# Designing a Two-Helix Binder for a Thermonuclease Family Protein

The target is a thermonuclease family protein from Propionivibrio; the sequence used may be one domain of it.

Target sequence: MSFRVFLKNLYCLIFSLAAGSAPAHADIVSGRVVAITDGNTLTLLDATNRRHKVRLAGIDAPELAQDFGQKARTNLSALAFNRQAVADCREFDRYQRELCLVTVSGKDIGLEQVRNGMAWLYPKFSVDQTPQARADYEQAEFQAKIRRFGLWNSKNPTPPWVWRHGLPEE

Starting binder, the first working design: QRTAEDEEDDEEREEMAQEAARFALQILARRAAQGGNISGEEAAEQDKFLAEIRQVIVDYFINEAKKAQ

Co-folded model of the target and the binder:
């Protein structure tokens, strides 16, 4: 019974197709990472000495007061602090903060935070994310879960959006 | 004798195995679309993930076989 359910799911998944949507706006910022605020927020200093506070798109790291919050911040610092970064900012969150894909030496550091178990995927993904990019992030989160990396080493970790609203854990 | 906690563990194990199978199909589809145009490092990372996925699925079936006695 269970094996046939897996086979049916396998066949159904093989033939799905998706089309990406066009980006609405691109805002590229290059600079040195001069501050790490938390596990998904950093500050770039550009060549004109302007500071840009940037949130990593598509992820949600534990709050600093939350379990694993400091570890998530420390891990982002290890990935990015005092290094040259490029931020591709294509949308804003509901608080009007720029949401950016940030790379350091060609590496997507938001994806690395997820891969290391330092951030969750954010349930309300941007429609600008390509299907392949979404698949990469989903795979990284699942891989971190099965490896028990970072926050996944806890039984029933609380998502940051639940923790912020004070909802009971399930 | 099976408890409510055992039933929750079985459901979680089945969900994990279903997700593992889905990710395996996504990796295989990506490779077919790429036609072998991936780096050796990328291919090795995909192979490692596939091996971990396989173990999740194998563990599910081992547990199911134990229940069937």
């Amino acid at each position: 019974m269970s094996f046939r359910v897996f086979l049916k799911n396998l066949y159904c998944l093989i033939f799905s197709l998706a089309a990406g949507s066009a980006p609405a706006h691109a805002d590229i910022v290059s600079g040195r990472v001069v501050a790490i605020t938390d596990g998904n927020t950093l500050t770039l200093l550009d060549a004109t000495n302007r500071r840009h506070k940037v949130r990593l798109a598509g992820i949600d790291a534990p709050e600093l007061a939350q379990d694993f919050g400091q570890k998530a911040r420390t891990n982002l610092s290890a990935l990015a602090f005092n290094r040259q970064a490029v931020a591709d900012c294509r949308e804003f969150d509901r608080y009007q903060r720029e949401l950016c894909l940030v790379t350091v030496s060609g590496k997507d550091i938001g994806l690395e935070q997820v891969r290391n178990g330092m951030a969750w995927l954010y349930p309300k993904f941007s429609v600008d994310q390509t299907p392949q990019a979404r698949a990469d992030y989903e795979q990284a989160e699942f891989q971190a879960k099965i490896r028990r990396f970072g926050l996944w080493n806890s039984k029933n970790p609380t998502p940051p959006w639940v923790w912020r609203h004070g909802l009971p854990e399930e | 004798q099976r408890t409510a906690e055992d039933e929750e563990d079985d459901e979680e194990r089945e969900e994990m195995a279903q997700e593992a199978a889905r990710f395996a199909l996504q990796i295989l589809a990506r490779r077919a679309a790429q036609g072998g145009n991936i780096s050796g490092e990328e291919a090795a990372e995909q192979d490692k993930f596939l091996a971990e996925i396989r173990q999740v699925i194998v563990d599910y079936f081992i547990n199911e076989a134990k229940k069937a006695q």

No laboratory measurements inform what follows: the structures and the effects on binding are all computational predictions.

## Helix 2 beside R147

The first mutant carried two edits to the binder, E45→D and E64→Q. Predicted status of the pair: affinity retained from the working design, which stayed as it was. E45 had hydrogen-bonded to the target's Q143 and formed a salt bridge with its R147. D45 kept the negative charge on a shorter side chain and held neither contact steadily. E64 touched nothing on the target before or after. The E45 contacts were apparently dispensable in this setting.

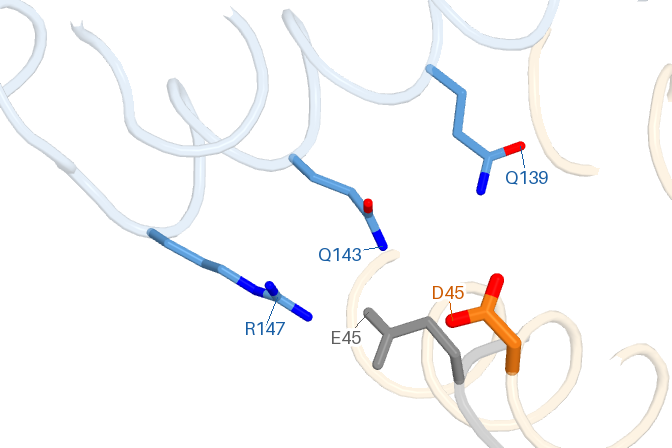
Close-up of E45→D, with the old side chain in gray, the new one in orange and the target's Q139, Q143 and R147 in blue. Only one of the repeated predictions is pictured each time, with dashes for its possible hydrogen bonds; only those that persist from model to model count as bonds in the text.

## The helix 1 aromatic at F142

The next mutant had one edit, F23→Y. The substitution was predicted to reduce affinity for the target, and F23 was kept. This helix 1 phenylalanine had packed against the target's E138, Q139 and F142. Y23 still met Q139 and F142 but lost E138. Tyrosine adds a polar hydroxyl to the ring, and this pocket may have little room or use for it.

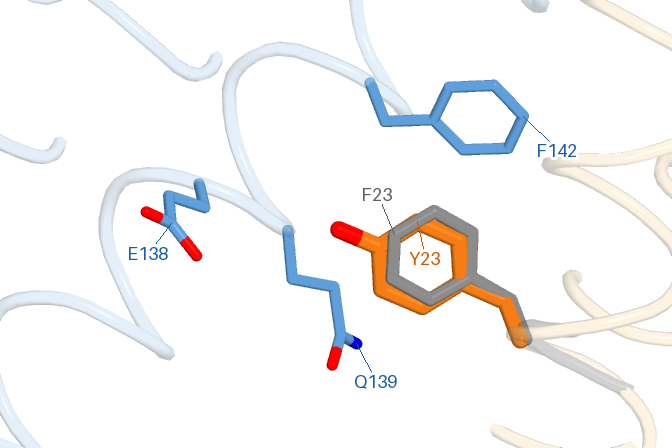
Close-up of F23→Y, the old binder laid onto the new pose, with the target's E138, Q139 and F142.

## Charged residues facing D136 and R147

Two edits were made to the binder together, R30→Y and E45→W. The predicted outcome for binding was a steep decline, so neither was carried forward. R30 had packed on the target's Q132 and bridged to D136, while E45 had served Q143 and R147. The model could not place this mutant reliably, so its new contacts cannot be read. Both edits swapped a charged side chain for an aromatic one, which may have cost charge pairing, but the two effects cannot be separated.

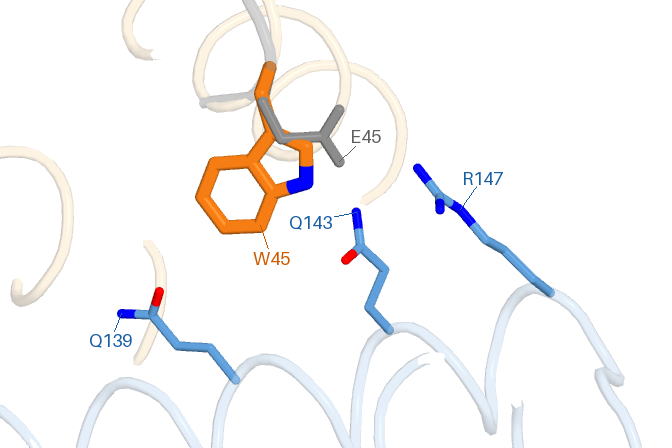
Close-up of E45→W, laid onto the earlier design's pose, with the target's Q139, Q143 and R147.

R30→K was then tried alone. Predicted status: affinity retained from the working design, with R30 left in place. K30 made no steady contact with the target, losing both the packing on Q132 and the salt bridge to D136. Lysine is still positively charged, which may be enough near an acidic residue even without a settled contact.

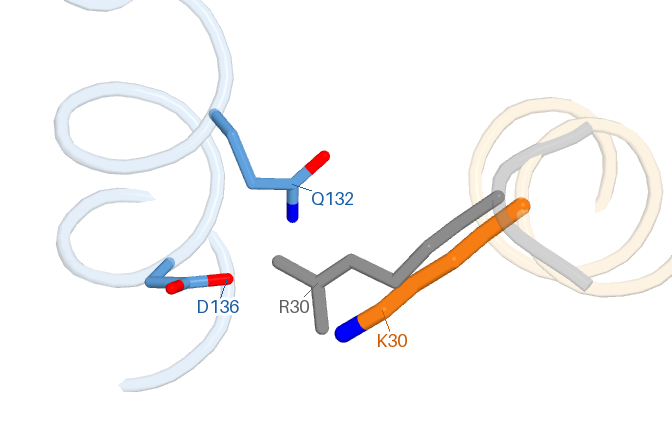
Close-up of R30→K, with the target's Q132 and D136.

Another mutant paired R30→A with E52→Q. The two substitutions together were predicted to reduce affinity sharply, and both were dropped. E52, on helix 2, had formed a salt bridge with the target's R147. Each edit removed a charge that had faced an opposite one, a plausible reason for the loss. However, the complex had no dependable predicted structure, and the pair does not show which edit mattered more.

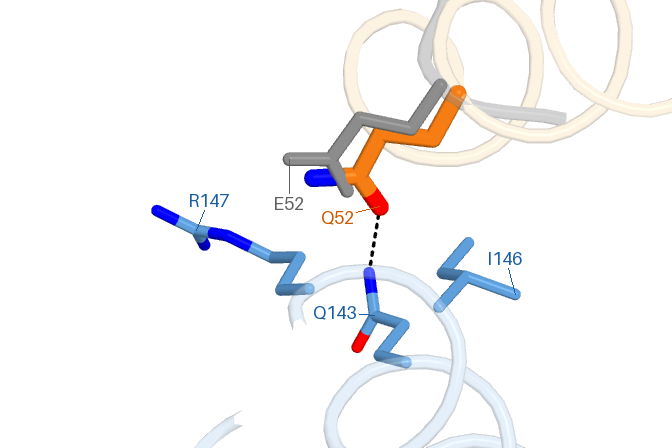
Close-up of E52→Q, with the target's Q143, I146 and R147.

## Outlying positions and the middle of the helices

Two more edits were made to the binder, E5→D and F61→Y. The predicted outcome for binding was no change, and the working design stood. E5 had only grazed the target's K155, and D5 did not hold even that. F61 had no steady contact in either form. Edits with so little contact to lose would be expected to matter little.

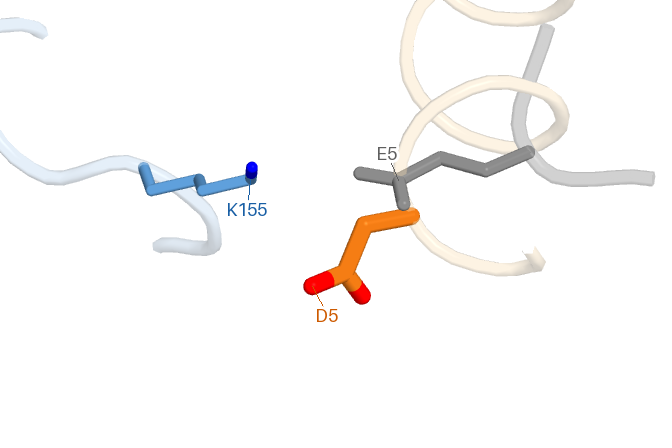
Close-up of E5→D, with the target's K155.

The following mutant combined A17→K and E52→R. Predicted status of the pair: affinity greatly diminished versus the working design, which was retained. A17 had no steady target contact, whereas E52 had its salt bridge with R147. Arginine at 52 would set a positive charge against another positive charge, a likely source of trouble. That remains an inference, since no reliable pose emerged and A17→K came along with it.

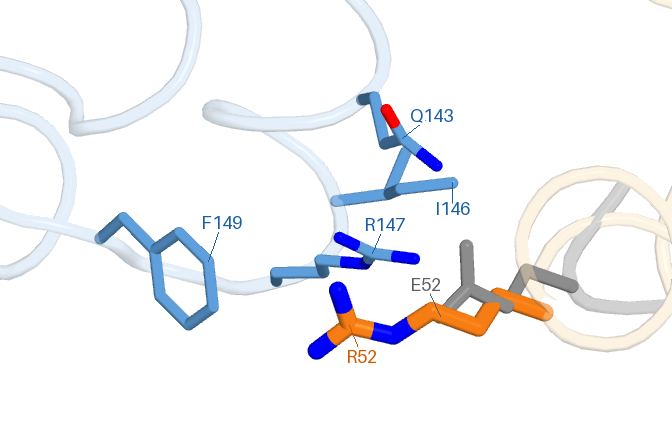
Close-up of E52→R, laid onto the earlier design's pose, with the target's Q143, I146, R147 and F149.

A17→L was tested by itself. The substitution was predicted to be neutral with respect to affinity for the target, and A17 stayed. L17, like A17, made no steady contact with the target. Elsewhere, R30 lost its salt bridge with D136, yet the prediction did not suffer, which again suggests that this bridge was not essential.

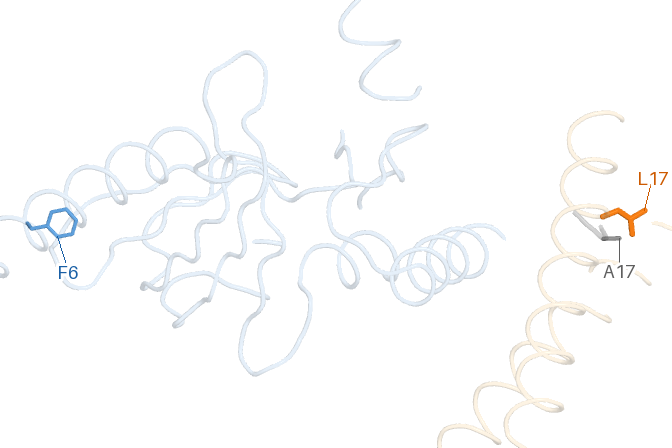
Close-up of A17→L, with the target's F6.

## The far end of helix 2

One change was made to the binder, V56→P. The predicted outcome for binding was a decline, and V56 was restored. V56 had packed on the target's I146; P56 scarcely reached it. I53 gained packing on F142, but F49 lost its own contact there and R30 its bridge to D136. Proline fits poorly within a helix, so a disturbed helix 2 may lie behind these shifts.

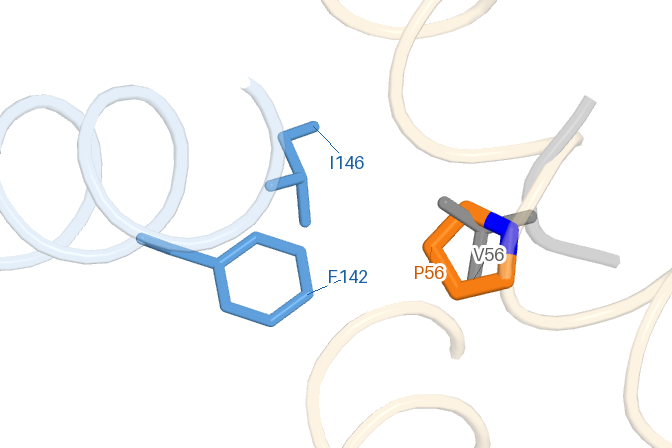
Close-up of V56→P, with the target's F142 and I146.

The same position was then edited V56→I. Predicted status: affinity retained from the working design, so V56 remained. I56 kept the contact with I146 and added one with F142, while E52 also came to pack on I146. Isoleucine is slightly larger and just as greasy as valine, which suits these neighbors. The contacts do not explain why the extra packing brought no predicted gain.

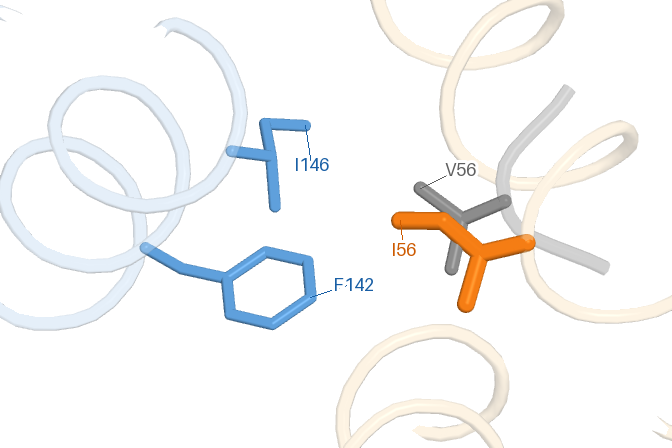
Close-up of V56→I, with the target's F142 and I146.

Next came F61→W. The substitution was predicted to be neutral with respect to affinity for the target, and F61 was kept. Neither the phenylalanine nor the larger tryptophan made a steady contact with the target, which probably accounts for the result.

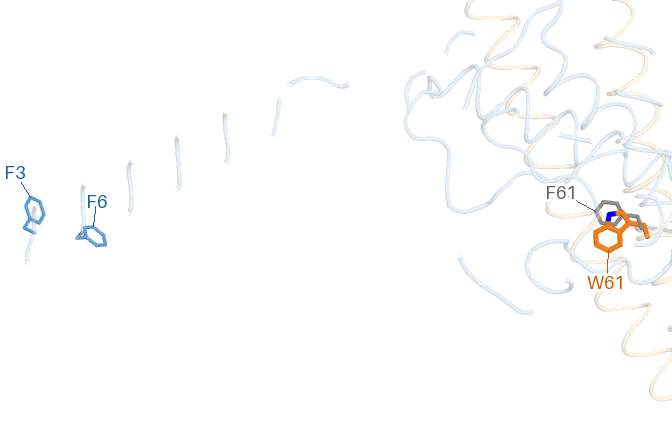
Close-up of F61→W, with the target's F3 and F6.

## Charge on both helices

Two edits were made to the binder, E19→Q on helix 1 and K48→Q on helix 2. The predicted outcome for binding was an improvement, and both were carried into the working design. E19 had packed on the target's F142, and Q19 did the same without a charge. K48 had sat close to R147, positive beside positive; Q48 only brushed that residue. Relief of this repulsion is a reasonable explanation, but the edits were never separated, so neither can claim the gain.

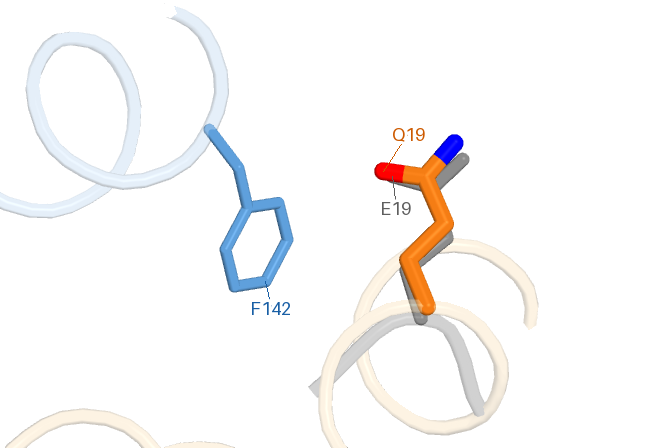
Close-up of E19→Q, with the target's F142.

## Helix 1 along Q139

F23→W was made on this updated design. Predicted status: affinity greatly diminished versus the working design, and F23 stayed. W23 kept the contacts with E138, Q139 and F142 and even added A135. But the binder shifted in the model, and two neighbors lost their partners: R22 its salt bridge with E138, and Q26 its hydrogen bond to Q139. Tryptophan's larger ring system was probably too bulky for this spot.

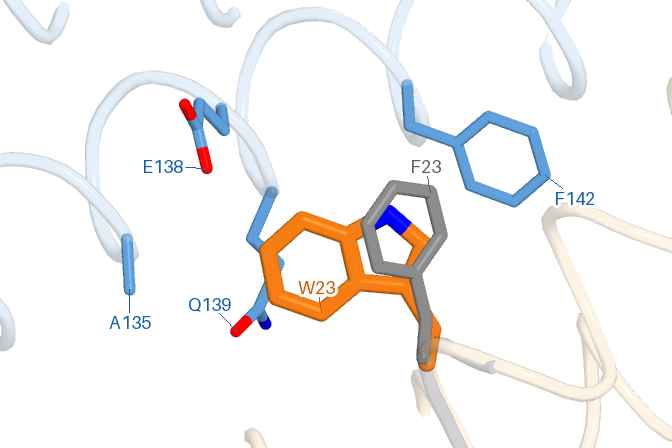
Close-up of F23→W, the old binder laid onto the new pose, with the target's A135, E138, Q139 and F142.

Another mutant joined E5→Y with I27→Q. Together the substitutions were predicted to reduce affinity strongly, and neither was kept. E5 had only a marginal contact with K155, which Y5 lacked; I27 and Q27 both lay at the edge of Q139. Nearby, Q26 lost its hydrogen bond to Q139 and R30 its packing on Q132. Those losses fit the decline, though the contacts do not reveal which edit caused them.

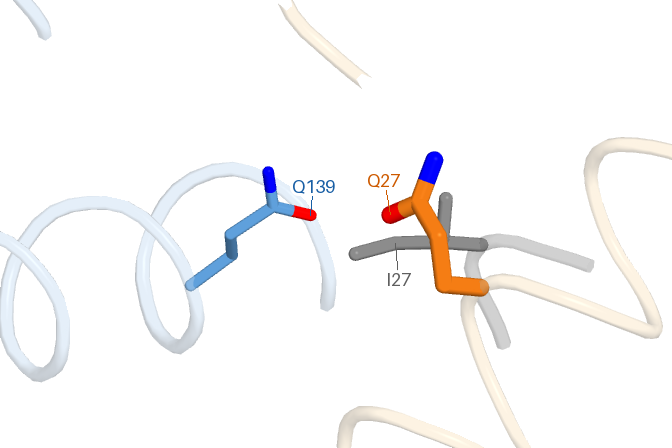
Close-up of I27→Q, with the target's Q139.

## Helix 2 over F142

One change was made to the binder, I53→L. The predicted outcome for binding was an improvement, and L53 joined the working design. I53 had merely skimmed the target's F142, whereas L53 packed on it. F49 gave up its own contact with F142 in the exchange. Leucine is the same size as isoleucine but branches differently, which may have let it meet the aromatic ring better.

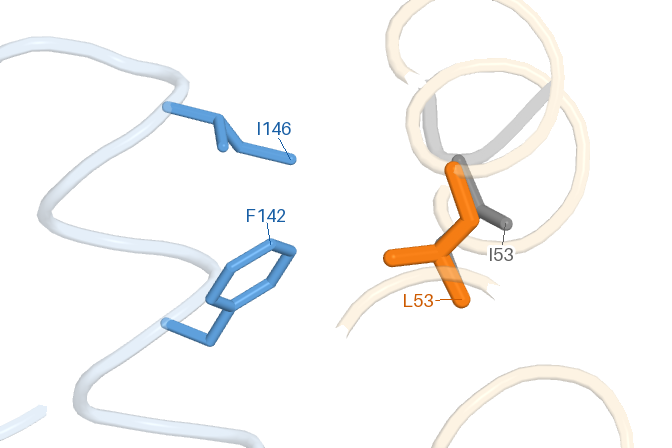
Close-up of I53→L, with the target's F142 and I146.

## Two helix 1 neighbors at F142

The last mutant combined Q19→N and F23→Y. Predicted status of the pair: affinity greatly diminished versus the working design, which was left unchanged. Q19 and F23 had both packed on F142, with F23 also touching E138 and Q139. Asparagine is shorter than glutamine, and tyrosine adds a hydroxyl, so both contacts may have been weakened. The model gave no trustworthy pose to confirm this, nor does the pair isolate Q19→N.

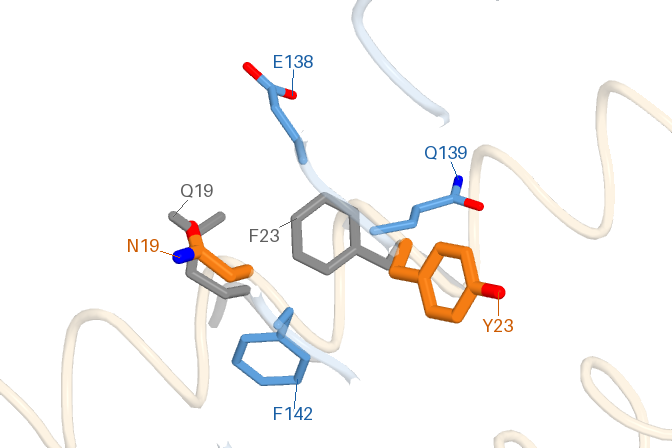
Close-up of F23→Y and Q19→N, laid onto the earlier design's pose, with the target's E138, Q139 and F142.

## The finished interface

The best design carried E19→Q, K48→Q and I53→L, and its predicted affinity was far better than that of the starting binder.

Final binder: QRTAEDEEDDEEREEMAQQAARFALQILARRAAQGGNISGEEAAEQDQFLAELRQVIVDYFINEAKKAQ

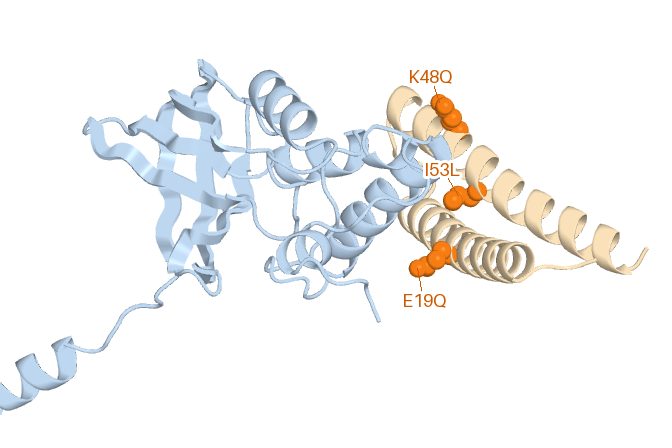
The whole final complex, with the target in pale blue, the binder in pale orange and the side chains that differ from the start as orange spheres.

## What this target wants from a binder

The predictions favor a greasy cluster around the target's F142. M16, A20, F23 and L53 pack there, joined by the uncharged Q19. Position 23 wants phenylalanine itself: tyrosine alone and tryptophan alone both did worse. At 53, leucine was favored over isoleucine. At 56, valine or isoleucine serves I146, and proline is best avoided.

Around this cluster, polar and charged partners matter. R22 pairs with E138 and Q26 with Q139. A negative charge at 52 seems valuable opposite R147, since both mutants that removed it fell sharply, though each carried a second edit. Position 48 probably should not be positive near R147, but that edit was tested only alongside E19→Q. At 30, lysine was as acceptable as arginine; alanine and tyrosine appeared only in poor pairs, so keeping a positive charge is the cautious choice. At 45, aspartate was tolerated, and tryptophan remains doubtful for the same reason.

Position 61 accepted tyrosine and tryptophan without predicted benefit, a reminder that edits away from the target offer little to gain.